# Editing a minibinder against a DUF86 domain-containing protein

Let us begin with the surface our binder covered: a mostly helical face of a DUF86 domain-containing protein from Pyrodictiaceae, where hydrophobic side chains lay alongside charged ones. The 79-residue minibinder met it with its first and third helices.

Here is the target: MGLRTWVEELAALHLLQVQAQALIDMAKRFAAELGYTPSTTREAIQALRREGVINDAEARLLKSIAGFRNIVVHEYATVDMRLVRRLVEEREYSKPVVLAAKLLEEAHKRGIDP

And here is the starting binder: MSSFLELAVKMAQLAYIIFIRKVRRRLRSGRERRRYRRAKAELEGLIERMREAAAEGDAEKVAELVREFLEVLEEFFEE

Predicted complex (target, then binder):
């Protein structure tokens, strides 16, 4: 593995982290629009599940994305670059986009406007 | 604070960058390069249209374009 590969993995890690944060921000804002005041990301996700905005599978995915982001932000020394490589290989970067589309559609249905 | 529309466009943009950096390093043939160039151009056009729709506040159009973006990615990897 050369320096270029390592730099690419760090770039992917950063991009995935920023993407995860954007999704968390959407989820928290959605919960707030529904009248909740969640103190944690988990509470925001639970609110969205309770209100039928997301189903069980979508909630599990969102929790895993939030968990990954927490590790990267708070425990970055423990981030295994093999995991980052696998997330890219398995196209896991598309999954936050799927959830974003779902949240936009649900916001539109409910008259929640940005 | 970014709007729902801006956050969704940002997530698509980030996915696009990851896709480009990954795939560009792995092209082996002229056919693969042509497929890549077509997909890249299509994804870029969709992102530009997403930005325009988001600036207009058109949530329905942004969601539609994000879904089209996801379809292009899926089709690229189906072989």
């Amino acid at each position: 593995m050369g320096l270029r590969t390592w730099v690419e993995e760090l770039a992917a890690l950063h991009l995935l982290q920023v993407q995860a944060q954007a999704l968390i921000d959407m989820a928290k804002r959605f919960a707030a629009e529904l009248g909740y005041t969640p103190s944690t990301t988990r509470e925001a996700i639970q609110a969205l599940r309770r209100e039928g905005v997301i189903n069980d599978a979508e909630a599990r995915l969102l929790k895993s994305i939030a968990g990954f982001r927490n590790i990267v932000v708070h425990e970055y020394a423990t981030v295994d670059m093999r995991l980052v490589r696998r997330l890219v290989e398995e196209r896991e970067y598309s999954k936050p986009v799927v959830l974003a589309a779902k949240l936009l559609e649900e916001a539109h249905k409910r008259g929640i406007d940005p | 604070m970014s709007s729902f529309l801006e956050l969704a466009v940002k997530m698509a943009q980030l996915a696009y960058i990851i896709f480009i950096r990954k795939v560009r390093r792995r092209l082996r043939s002229g056919r693969e390069r042509r497929r890549y160039r077509r997909a890249k151009a299509e994804l870029e056009g969709l992102i530009e249209r997403m930005r325009e729709a988001a600036a207009e506040g058109d949530a329905e159009k942004v969601a539609e374009l994000v879904r089209e973006f996801l379809e292009v990615l899926e089709e690229f990897f189906e072989e």

Every structure, and every gain, loss or tie, was computed rather than measured. Each variant was built on the best design so far, the incumbent, and compared with it.

## I17E

We started in helix 1, where binder I17 rested against target L15. The predicted effect of I17E on binding was strongly unfavorable. Glutamate still reached L15, and a few contacts appeared elsewhere, but holding a charge against a leucine probably cost too much in lost hydration.

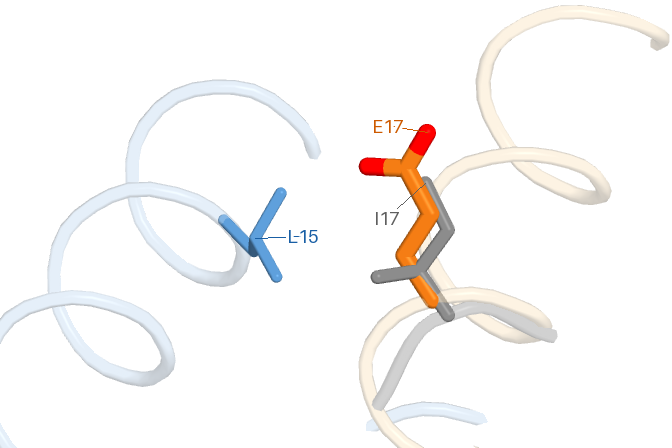
I17E beside target L15, with the old side chain gray, the new one orange and target residues blue. Only one of the repeated predictions is pictured each time, with dashes for its possible hydrogen bonds; a bond that most other predictions lack is treated as absent in the text.

## A15M

Binder A15, also in helix 1, sat against target Y93. The binder bearing A15M was predicted to engage the target far less tightly than the incumbent. It could not be placed reliably, so we can only infer that methionine needed more room than this spot offered.

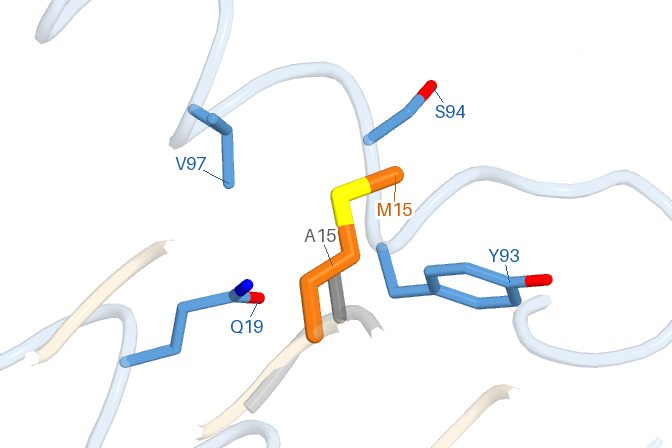
A15M with target Q19, Y93, S94 and V97.

## L14F

Next door, binder L14 touched target V18 and Q19. After L14F, predicted binding deteriorated. The ring kept those partners and added target L15, so the contacts did not explain the loss. Perhaps a rigid aromatic group fitted less comfortably.

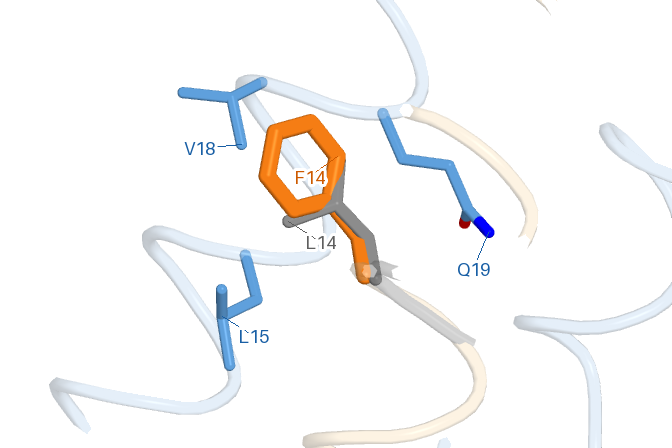
L14F with target L15, V18 and Q19.

## A12D

Binder A12, in helix 1, only grazed target V97. The bottom line on A12D was much poorer predicted binding. No dependable pose emerged. A likely reason is that aspartate brought a charge close to a hydrophobic surface, and it also suits helices much less than alanine does.

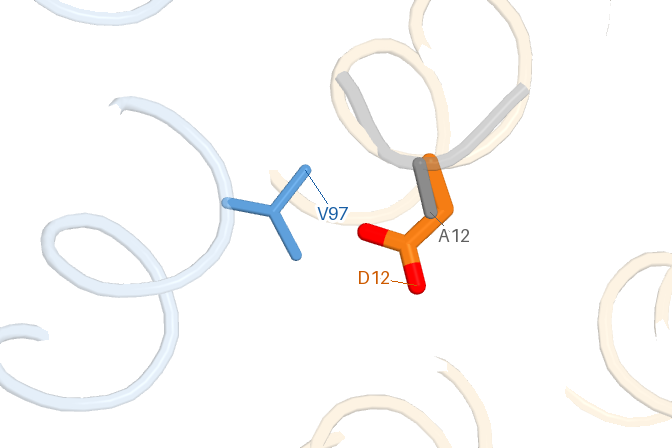
A12D beside target V97.

## F4W, R21K and R26H

This variant changed three helix 1 residues. Binder F4 nestled among target M26, R29, F30, A107 and I112, while binder R21 and R26 formed salt bridges with target E8 and E89, respectively. Modelled with the target, the variant seemed a weaker binder.

Tryptophan gave up target M26 and I112 for E33, L104 and P114, and neither binder K21 nor H26 held a lasting contact. The shifted ring or the lost bridges could have been responsible, and we cannot separate them.

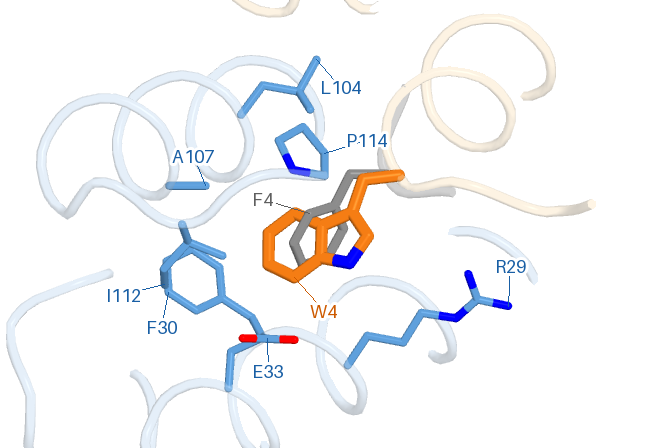
F4W with target R29, F30, E33, L104, A107, I112 and P114.

## L7M, R26I and E74L

In helix 1, binder L7 touched target A22, D25 and M26, and binder R26 paired with target E89. Binder E74, in helix 3, brushed target R91. Together, these edits were predicted to be neutral for binding, and the starting design remained the incumbent.

Methionine kept target D25 and M26, isoleucine lost the salt bridge, and leucine settled against target R91. Either that bridge mattered little or gains offset its loss.

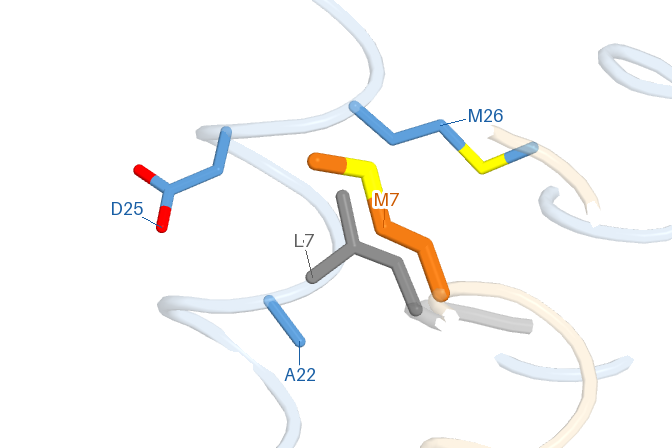
L7M with target A22, D25 and M26.

## I18K

Binder I18, in helix 1, lay among target L15, L16, V88 and Y93. For binding, I18K was computed to be highly unfavorable. The complex had no trustworthy arrangement, plausibly because this hydrophobic cluster offered nothing to balance a buried lysine charge.

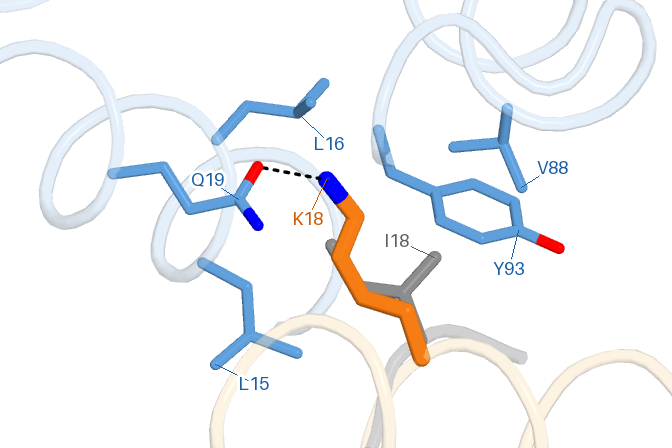
I18K with target L15, L16, Q19, V88 and Y93.

## V66I

Over in helix 3, binder V66 leaned on target A101. With V66I, the binder was predicted to hold the target more tightly, and it became the incumbent. Isoleucine retained that contact, while binder A59 now met target P114. The extra carbon may have filled a little empty space.

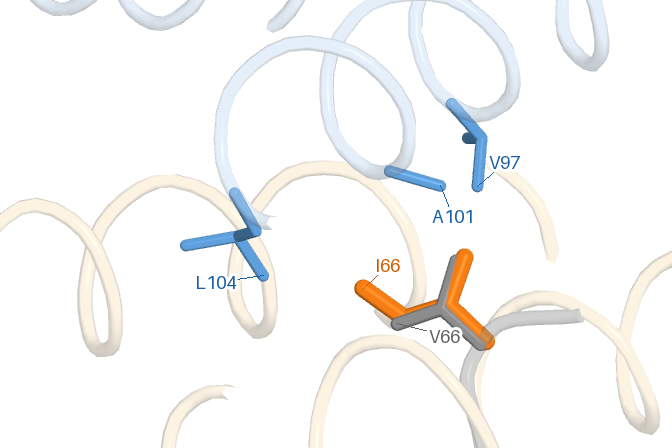
V66I with target V97, A101 and L104.

## I66L

The newly installed binder I66, against target A101, was then changed to leucine. Predicted binding remained comparable, so isoleucine stayed. Leucine reached target V97 and A100 as well as A101 without benefit, suggesting that either isomer filled the space adequately.

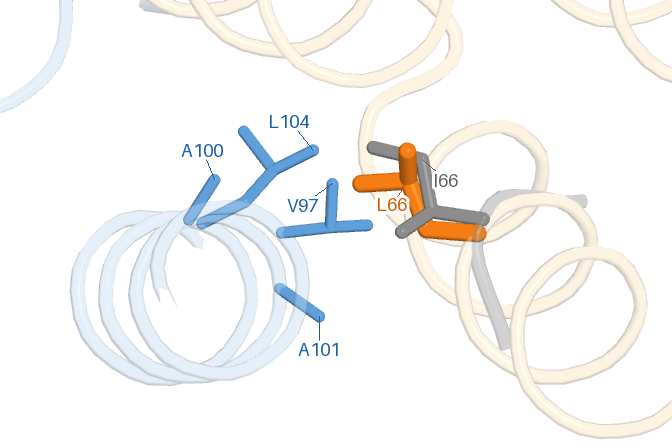
I66L with target V97, A100, A101 and L104.

## L7A

Back in helix 1, binder L7 still lay across target A22, D25 and M26. The verdict on L7A was essentially unaffected predicted binding, and the edit was not kept. Alanine touched only target M26, and several contacts shifted elsewhere. Apparently leucine's longer reach contributed little.

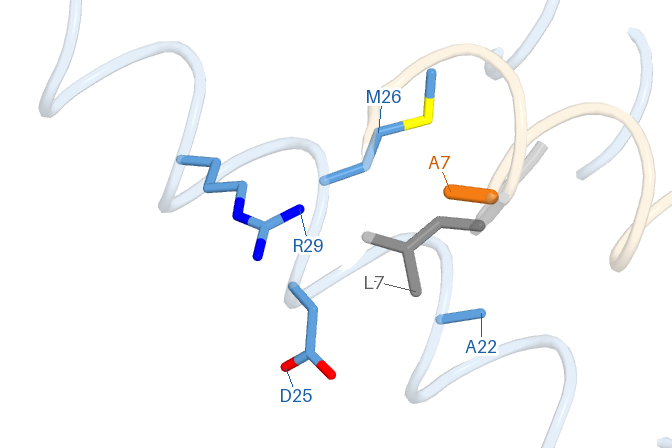
L7A with target A22, D25, M26 and R29.

## R25D, R67Y and L70I

Binder R25, in helix 1, touched target E8 and hydrogen-bonded to target T5. In helix 3, binder R67 met target A101 and formed a salt bridge with target E105, while binder L70 covered target S94, V97 and V98. The modelled variant seemed no different as a binder, and the incumbent stood.

Aspartate paired with target R4 but approached the like-charged E8. Tyrosine replaced the bridge to target E105 with a hydrogen bond, and isoleucine kept leucine's partners. These exchanges may have roughly balanced.

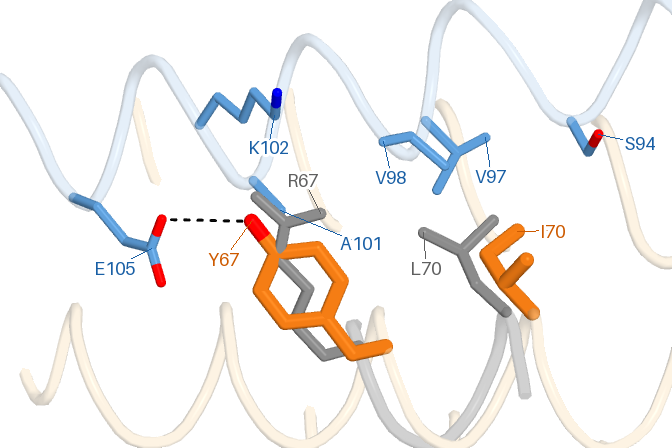
R67Y and L70I with target S94, V97, V98, A101, K102 and E105.

## A8L

Binder A8, in helix 1, was tucked against target M26 and L104. A8L was predicted to be severely detrimental to binding. Leucine reached target A100, A101 and L104, while binder A59, A63 and I66 all lost contacts. The added bulk probably displaced helix 3 from its seat.

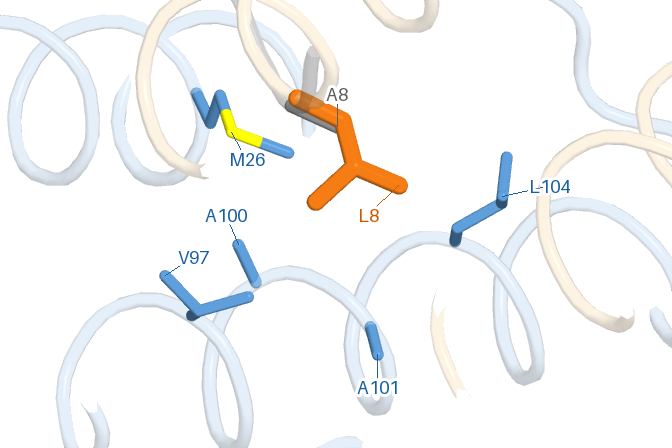
A8L with target M26, V97, A100, A101 and L104.

## L5E

Early in helix 1, binder L5 touched target L104 and P114. The binding prediction for L5E was favorable, and it joined V66I in the incumbent.

Glutamate kept target L104, lost P114 and sat near the negatively charged D113, which hardly explains a gain. Possibly this position was exposed enough to prefer a polar residue.

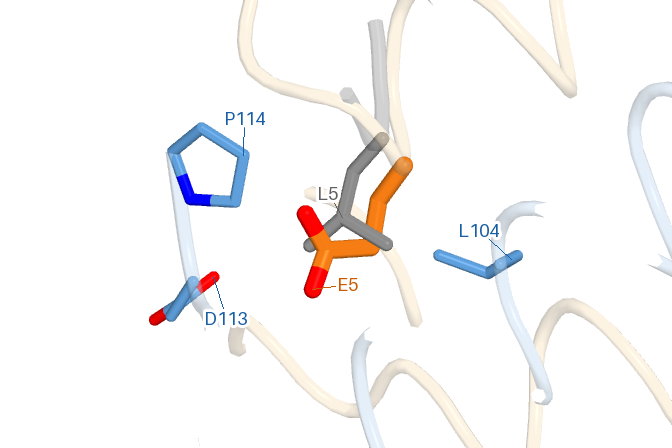
L5E with target L104, D113 and P114.

## K22R

Binder K22, in helix 1, lay against target V88 and E89 and hydrogen-bonded to the V88 backbone. The binder bearing K22R was expected to engage about as tightly as the incumbent, which was retained. Arginine kept touching target V88 and traded the hydrogen bond for a salt bridge with E89, apparently an even exchange.

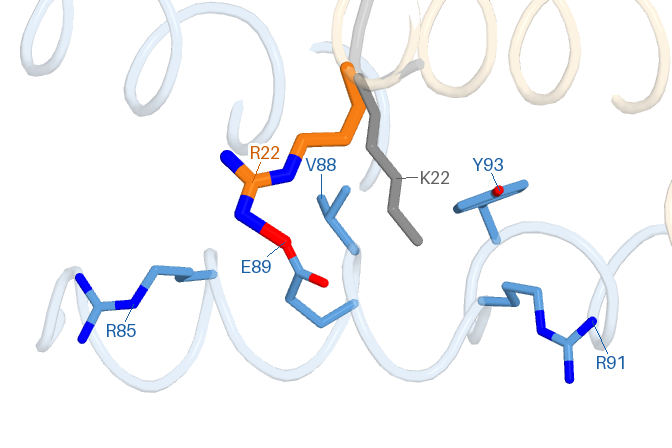
K22R with target R85, V88, E89, R91 and Y93.

## M11W

Binder M11 reached from helix 1 into a pocket of target Q19, A22, L23, P96 and A100, with a backbone hydrogen bond to Q19. After M11W, predicted binding deteriorated sharply. The variant had no reliable placement. Presumably a pocket that suited flexible methionine could not accommodate a broad, rigid indole.

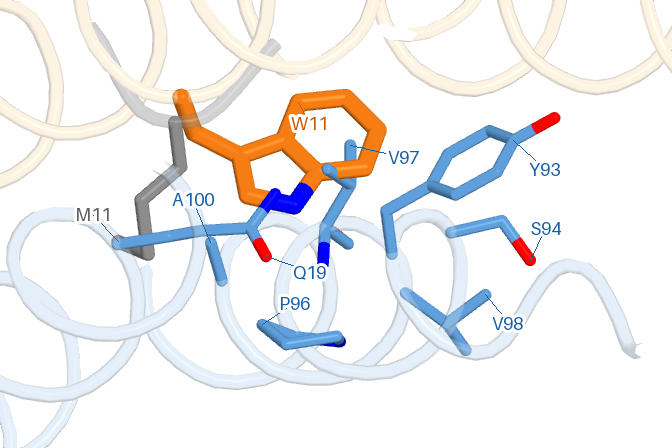
M11W laid onto the earlier design's pose, with target Q19, Y93, S94, P96, V97, V98 and A100.

## M1Q, L7N and R25Q

Binder M1, in the opening loop, touched target R29. In helix 1, binder L7 now touched just target M26, and binder R25 met target E8. The upshot was little change in predicted binding, and these edits were dropped.

Binder Q1 made no persistent contact, N7 kept its partner, and Q25 only skimmed target E8. These positions seemed tolerant of polar side chains, at least in combination.

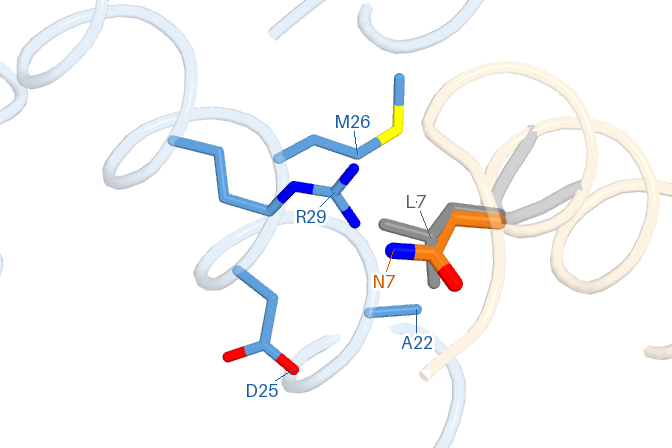
L7N with target A22, D25, M26 and R29.

## L14A, K22D and A59S

In helix 1, binder L14 touched target V18 and Q19, and binder K22 held target V88 and E89. Binder A59, in helix 3, met target L104. Modelled in complex, this variant seemed a stronger binder, and all three edits were carried forward.

Alanine sat against target L15 and Q19, aspartate touched target V88 without the hydrogen bond, and serine lightly brushed target L104 and H108. Less crowding at binder position 14 would fit the earlier loss with phenylalanine, but no single edit can take the credit.

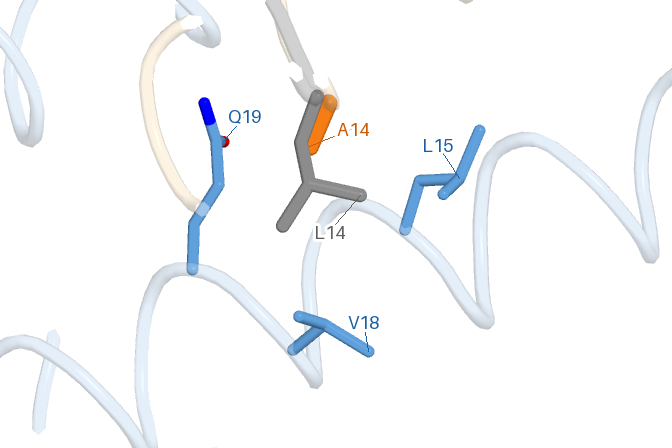
L14A with target L15, V18 and Q19.

## The design with L5E, L14A, K22D, A59S and V66I

That variant was the best overall, with a confidently modelled interface and far better predicted binding than the start.

Here is its sequence: MSSFEELAVKMAQAAYIIFIRDVRRRLRSGRERRRYRRAKAELEGLIERMREAAAEGDSEKVAELIREFLEVLEEFFEE

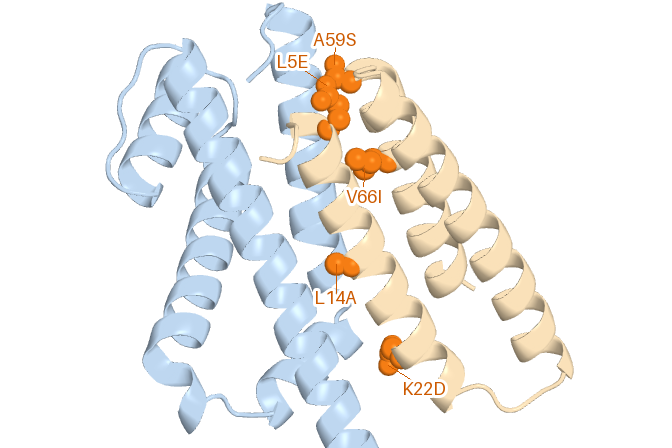
The whole final complex, with the target pale blue, the binder pale orange and side chains that differ from the start as orange spheres.

So what did this target want? The predictions favored a hydrophobic stripe along binder helix 1: F4 against target M26 and F30, flexible M11 in the pocket by target L23 and A100, and I17 and I18 around target L15. They favored alanine at binder positions 8, 12 and 15. On helix 3, they preferred isoleucine to valine at position 66, against target A101, with leucine doing about as well.

They also favored glutamate at binder position 5, and A14, D22 and S59 as a set, while positions 7 and 25 appeared permissive. Binder R21 kept its salt bridge to target E8, although its worth, like that of F4, was never isolated.

Above all, the predictions argued against the charges tried at binder positions 12, 17 and 18, and against extra bulk at 8, 11, 14 and 15, even where the larger side chain touched more of the target.